Engineer: A lone aspartate stands out at this site, the only charged residue on a patch rich in alanines. The target is tRNA (cytidine(34)-2'-O)-methyltransferase, and the design is a 77-residue minibinder.

Target: MFHVILVHPEIPPNTGNAIRLAANTGVQLHLVRPLGFELEDAKLRRAGLDYHEWASVQVHDDFAAAIAATGAAADRVFAFTTRGSRLFGAVRFQPGDAFVFGSETAGLPAAIRDGFPEEQRLRLPMRPGQRSLNLSNSVAVTVFEAWRQSGYEGGL

Starting binder: QKYADEKAKKALEKFEKYLKKFAENPGNILYFYYAAGYFRIIAKLSRKLYKYAKKILKEYYSENPEAFSKFYKKYIQ

Analyst: That aspartate is the target's Asp62, and the binder faces the patch mainly with its second helix. All structures and outcomes here are computed, not measured, so real binding may differ. Each mutant is compared with the baseline, the best design so far.

Engineer: The binder's Leu30, in helix 2, rests against the target's Val77 and Phe116. What is L30F likely to do to binding?

Analyst: Likely diminish it sharply. No reliable bound arrangement emerges, perhaps because a rigid ring is too bulky for that hydrophobic spot.

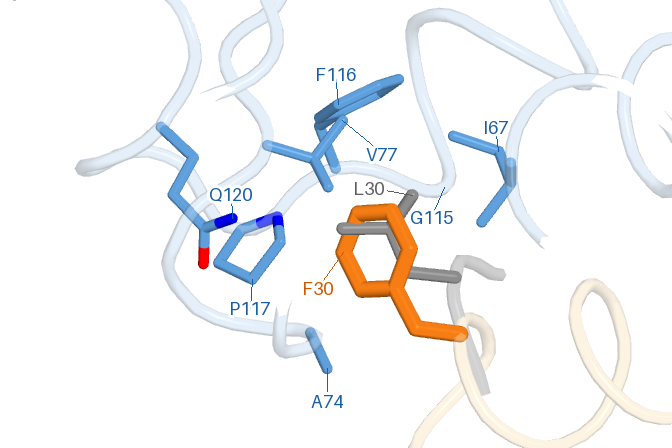
L30F near the target's Val77 and Phe116, with the old side chain gray, the new one orange and target residues blue. Here and below, any dashes link polar atoms that lie close in one sampled model; the text follows the consensus of the predictions, so the two can differ.

Engineer: Is Y18F+L30V+A36D predicted to bind better or worse? Besides Leu30, it changes Tyr18 in helix 1, which lies on the target's Ala74, and Ala36, which grazes the target's Ala64.

Analyst: Much worse, with no dependable placement. Losing a hydroxyl, shortening a side chain or adding charge could each matter, and this mutant can't separate them.

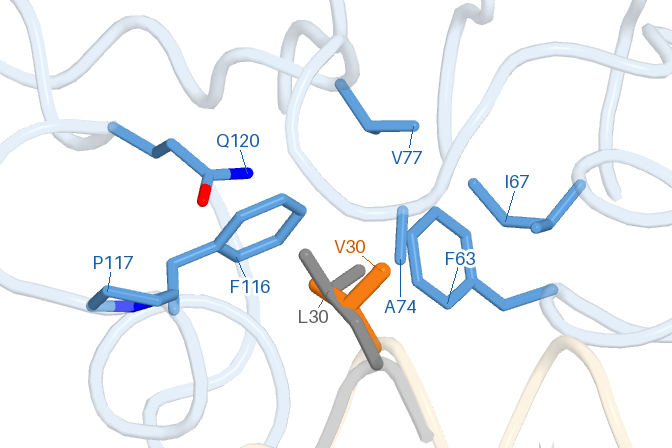
L30V with the target's Ala74, Val77 and Phe116.

Engineer: The binder's Tyr38 only brushes the target's Ala68 and Gly71. Does Y38R raise predicted binding?

Analyst: No, it falls steeply, and the docking becomes uncertain. Such light contacts don't explain that, though a charged group may suit this nonpolar edge poorly.

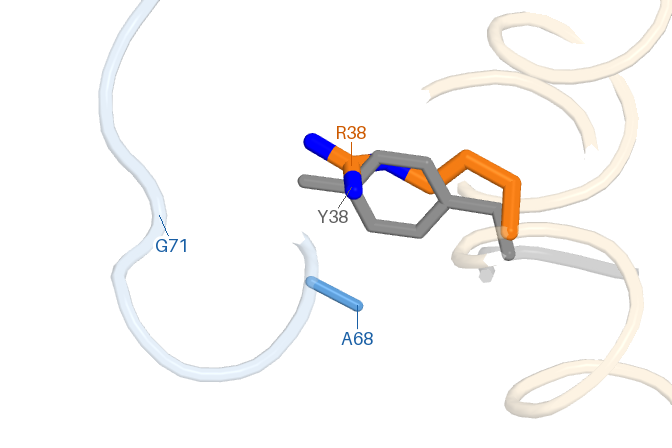
Y38R beside the target's Ala68 and Gly71.

Engineer: Asn28, in the binder's loop before helix 2, leans on the target's Pro117. Does N28T weaken the modelled hold?

Analyst: No, the predicted hold becomes firmer, and this is the new baseline. Thr28 still meets Pro117, while the binder's Tyr18, Leu30 and Tyr34 gain hydrogen bonds to the backbone of the target's Ala74, Gly115 and Ala73, respectively. The branched threonine may reseat the loop and its neighbours.

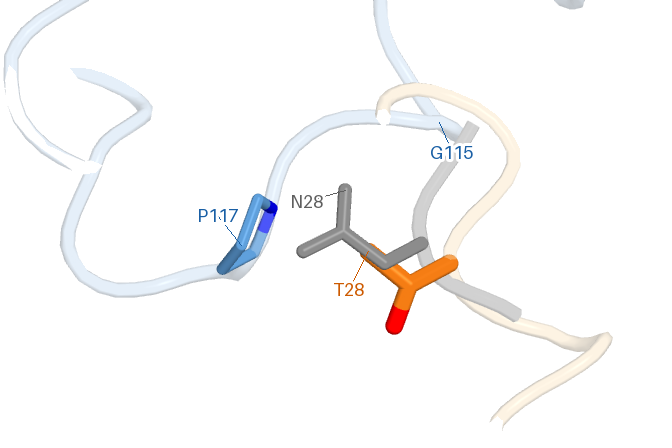
N28T with the target's Gly115 and Pro117.

Engineer: Would T28N+Y34F be expected to hold more firmly? Thr28 touches the target's Pro117. Tyr34 covers the target's Ile67, Ala72, Ala73, Ala74 and Val77, hydrogen bonding to the backbone of Ala72 and Ala73.

Analyst: Yes, more firmly in the prediction, so both swaps carry forward. Phe34 gives up those hydrogen bonds but adds the target's Ala68. The binder's Leu30 gains contact with Val77 and loses its bond to Gly115. With Asn28 restored, Y34F is the only difference from the start, so it earns the credit for that overall gain. A plain ring probably suits this greasy hollow.

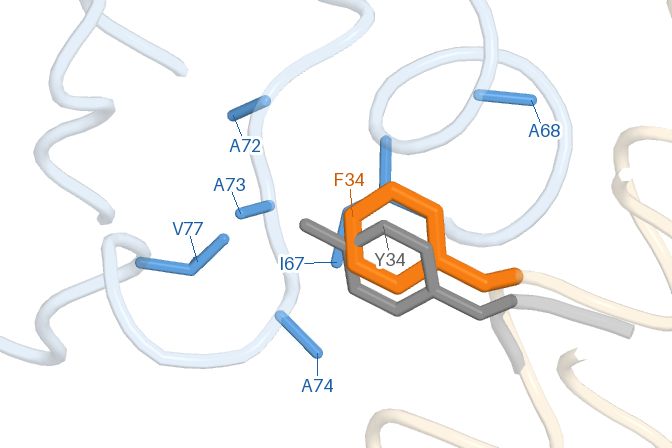
Y34F among the target's Ile67, Ala68, Ala72, Ala73, Ala74 and Val77.

Engineer: What is G27H+F34W likely to do? Gly27, in the binder's loop, skims the target's Gly115, and Phe34 fills that hollow.

Analyst: Likely cut binding severely, with no convincing complex. Tryptophan may overfill the hollow, or the loop may need glycine's flexibility.

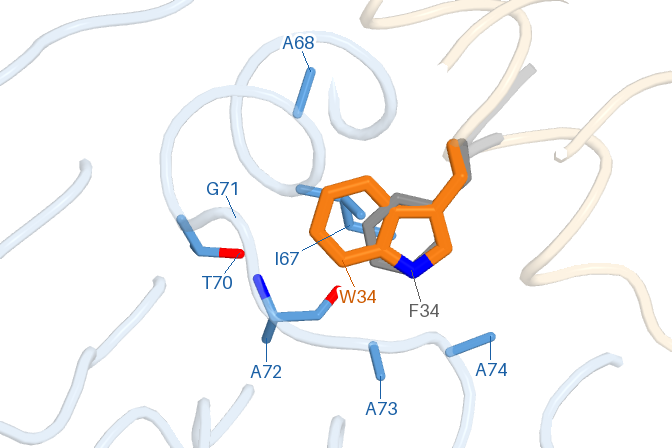
F34W with the target's Ile67, Ala68 and Ala72 to Ala74.

Engineer: The binder's Leu30 now touches the target's Ala74, Val77 and Phe116. Is L30V alone predicted to be better or worse?

Analyst: Neither, it's about the same, so the baseline stays. Val30 keeps Ala74 and Phe116 but loses Val77, while the binder's Tyr33 picks up the target's Ile67. A smaller aliphatic residue seems acceptable, which casts suspicion on Y18F or A36D in the earlier triple swap.

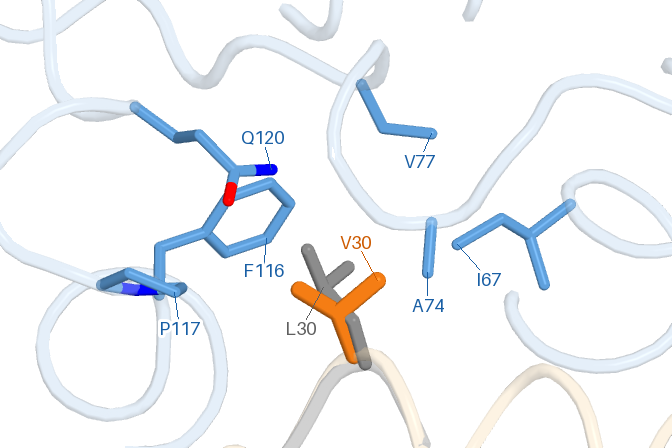
L30V facing the target's Ala74, Val77 and Phe116.

Engineer: Gly37, in binder helix 2, hardly touches the target's Ala64 and Ala68. Does G37V improve predicted binding?

Analyst: No, it comes out far worse, without a trustworthy fit. The binder's helix probably passes too close to those alanines to admit a branched side chain.

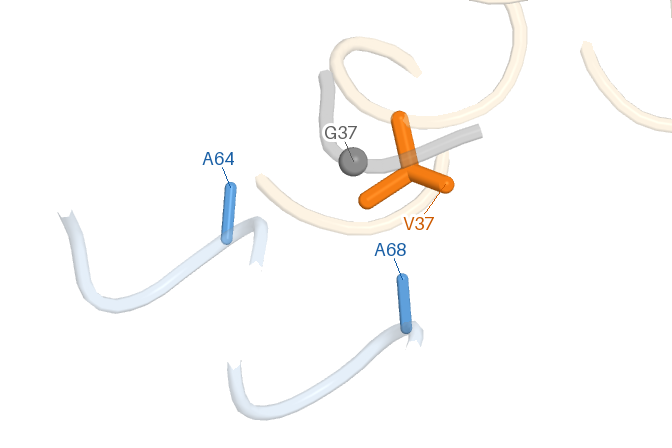
G37V opposite the target's Ala64 and Ala68.

Engineer: Does G37A, adding just a methyl at the same spot, reduce the expected hold?

Analyst: Yes, the predicted hold is greatly reduced. Ala37 reaches the target's Ala68, but the binder's Phe34 and Tyr38 lose that residue, and Leu30 loses the target's Ala74. Even a methyl seems to wedge the surfaces apart.

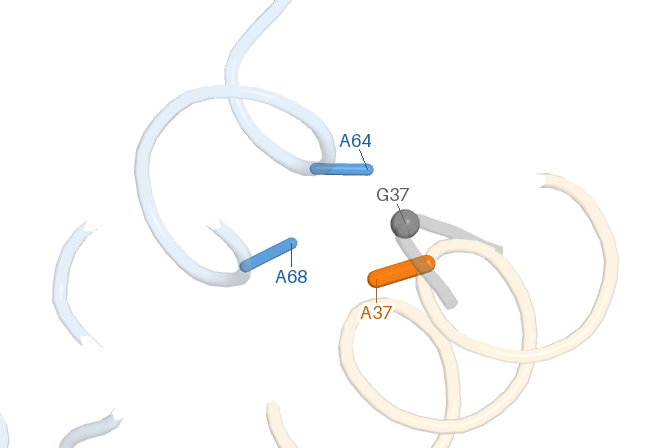
G37A opposite the target's Ala64 and Ala68.

Engineer: Would L30F+Y31H+Y33F be expected to grip more firmly? Leu30 sits as before, Tyr31 meets the target's Ala74, and Tyr33 lies against the target's Phe63, Ala64 and Ile112.

Analyst: No, far less firmly in the model, which finds no settled binding position. L30F was damaging alone and may be enough to explain this, so we learn little about the tyrosines.

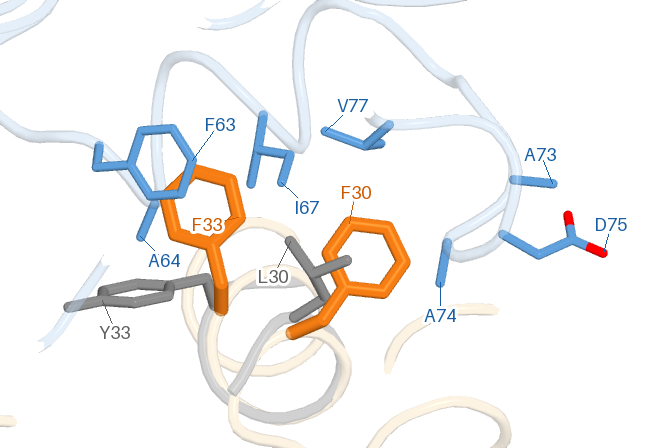
L30F and Y33F laid onto the earlier design's pose, with the target's Phe63, Ala64, Ile67 and Val77.

Engineer: Arg40, further along binder helix 2, forms a salt bridge with the target's Asp62. What is R40Q likely to do to binding?

Analyst: Likely enhance it, and it joins the baseline. Gln40 hydrogen bonds to Asp62, and the binder's Lys74, in helix 4, regains the salt bridge it had with that aspartate at the start. One positive partner plus a neutral donor may fit better than two competing positive charges.

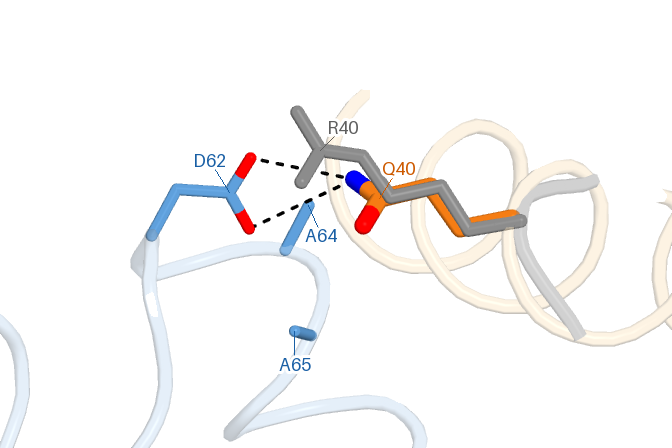
R40Q with the target's Asp62, Ala64 and Ala65.

Engineer: Does L30M+A36I+I41V come out better or worse? Leu30 contacts the target's Ala74, Val77 and Phe116, while Ala36 and Ile41 just graze the target's Ala64 and Ala68, respectively.

Analyst: Much worse; predicted binding drops. Met30 shifts to the target's Phe63, Gly115 and Phe116, Ile36 presses on Ala64, and Val41 remains marginal. The binder loses Ile29's backbone bond to Gly115, Phe34's contact with Ala68 and Lys74's salt bridge. Extra length at 30 or bulk at 36 may displace the helix.

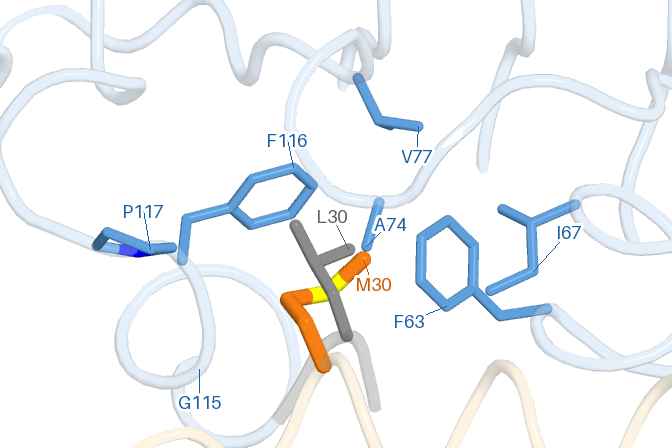
L30M with the target's Phe63, Val77, Gly115 and Phe116.

Engineer: Does N28Y+Y31S+Y38W increase predicted binding? The old residues rest on the target's Pro117, Ala74 and Ala68, in that order.

Analyst: No, it is far weaker, and the binder's placement is unresolved. Two positions grow while another loses its ring, so either crowding or lost packing could be responsible.

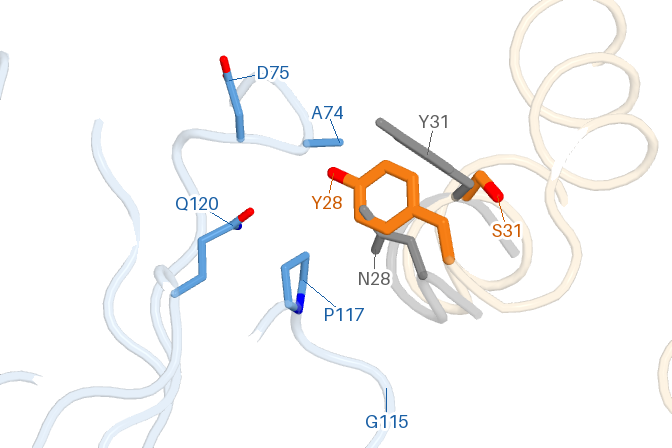
N28Y and Y31S near the target's Pro117 and Ala74.

Engineer: Does Y38N+Q40G loosen the modelled hold? Tyr38 lies on the target's Ala68, and Gln40 bonds to the target's Asp62.

Analyst: Yes, the predicted hold is reduced. Asn38 scarcely reaches Ala68, Gly40 has no lasting contact, and the binder's Phe34 also loses Ala68. Both swaps remove contacts, and glycine may destabilize the helix, so neither takes the blame alone.

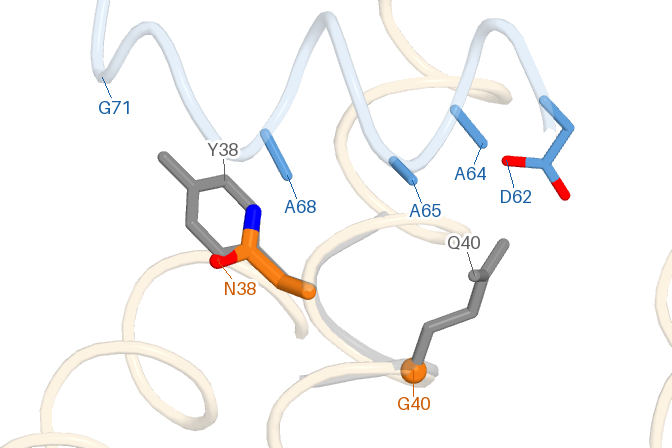
Y38N and Q40G with the target's Ala68 and Asp62.

Engineer: Glu63, in binder helix 3, has no persistent contact with the target. Would E63K be expected to hold more firmly?

Analyst: No, about as firmly as before in the prediction, so it isn't kept. Lys63 makes no lasting contact either, and is probably too distant for its charge to matter.

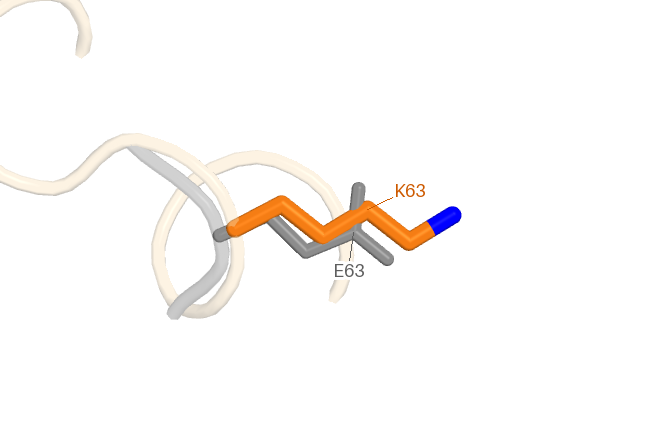
E63K, with no target residue close enough to draw.

Engineer: What is I29M+L30V+F32Y likely to do? Ile29 sits against the target's Gly115, with a hydrogen bond between their backbones. Leu30 touches the target's Ala74, Val77 and Phe116, and Phe32 has no stable contact.

Analyst: Likely enhance binding, and all three swaps carry forward. Met29 keeps both interactions with Gly115, Val30 lets go of Val77, and Tyr32 stays off the target. The binder's Tyr33 trades the target's Ile112 for Ile67. L30V alone was neutral, which points to the other swaps or the combination, but the contacts don't explain the gain.

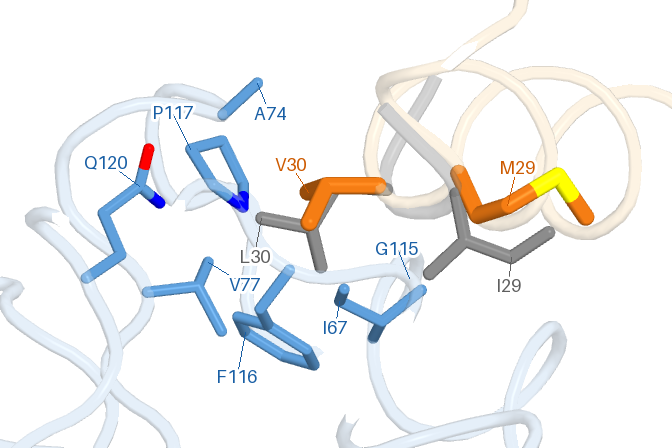
L30V and I29M with the target's Ala74, Gly115 and Phe116.

Engineer: Is Y18W+Q40L predicted to bind better or worse? Tyr18 touches the target's Ala74 and hydrogen bonds to its backbone, while Gln40 bonds to the target's Asp62.

Analyst: Worse; expected binding drops. Trp18 still touches Ala74 but lacks the hydrogen bond, Leu40 only brushes the target's Asp62 and Ala65, and the binder's Lys74 loses its salt bridge. Those lost polar links probably matter, though I can't divide the cost between the swaps.

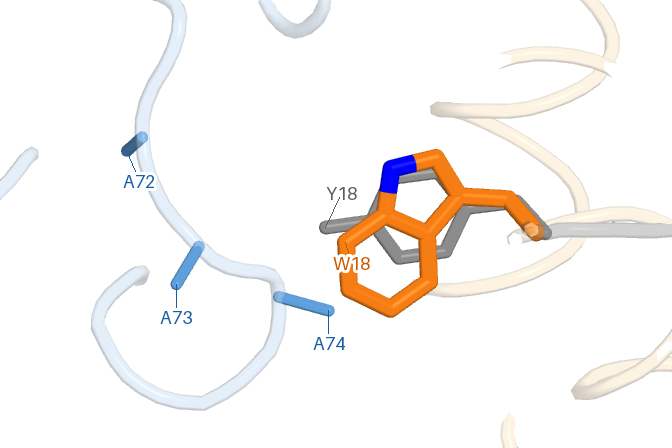
Y18W beside the target's Ala72, Ala73 and Ala74.

Engineer: The binder's Asn28 still leans on the target's Pro117. Does N28D raise predicted binding?

Analyst: No, it lowers it greatly. Asp28 leaves Pro117 and only skims the target's Gly115. The binder's Val30 and Tyr33 gain hydrogen bonds to the backbone of the target's Gly115 and Ala111, and Tyr33 moves from Ile67 back to Ile112, so extra bonds are no guarantee. Asparagine and aspartate are similar in size, making the negative charge the likely problem.

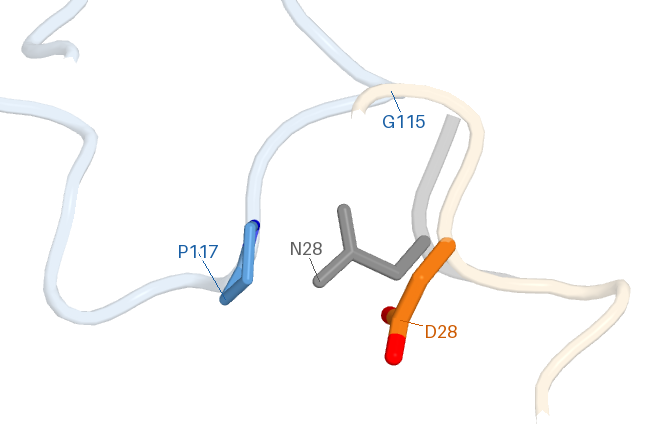
N28D with the target's Gly115 and Pro117.

Engineer: Which design is best overall?

Analyst: The one carrying I29M+L30V+F32Y+Y34F+R40Q. It is predicted to bind far better than the start, with a confidently modelled interface.

Final binder: QKYADEKAKKALEKFEKYLKKFAENPGNMVYYYFAAGYFQIIAKLSRKLYKYAKKILKEYYSENPEAFSKFYKKYIQ

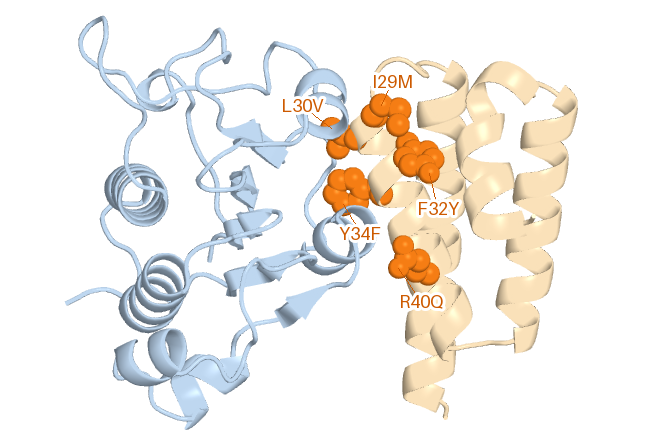
The final complex, with the target pale blue, the binder pale orange and side chains that differ from the start as orange spheres.

Engineer: So what does this target want from a binder?

Analyst: The predictions favor a helix lying close against its nonpolar patch. That means phenylalanine at binder position 34, over the target's Ile67, Val77 and surrounding alanines, leucine or valine at 30 against the target's Phe116, and glycine at 37 to allow the approach. Binder tyrosines at 31, 33 and 38 extend the packing, though only 38 is changed on its own.

Around that core, the favored design has binder Tyr18 and Met29 hydrogen bonding to the target's backbone at Ala74 and Gly115, and a small neutral polar residue at 28 against the target's Pro117. The binder's Gln40 and Lys74 share the target's Asp62. The predictions argue against phenylalanine at binder position 30, even a methyl at 37, arginine at 38 and aspartate at 28.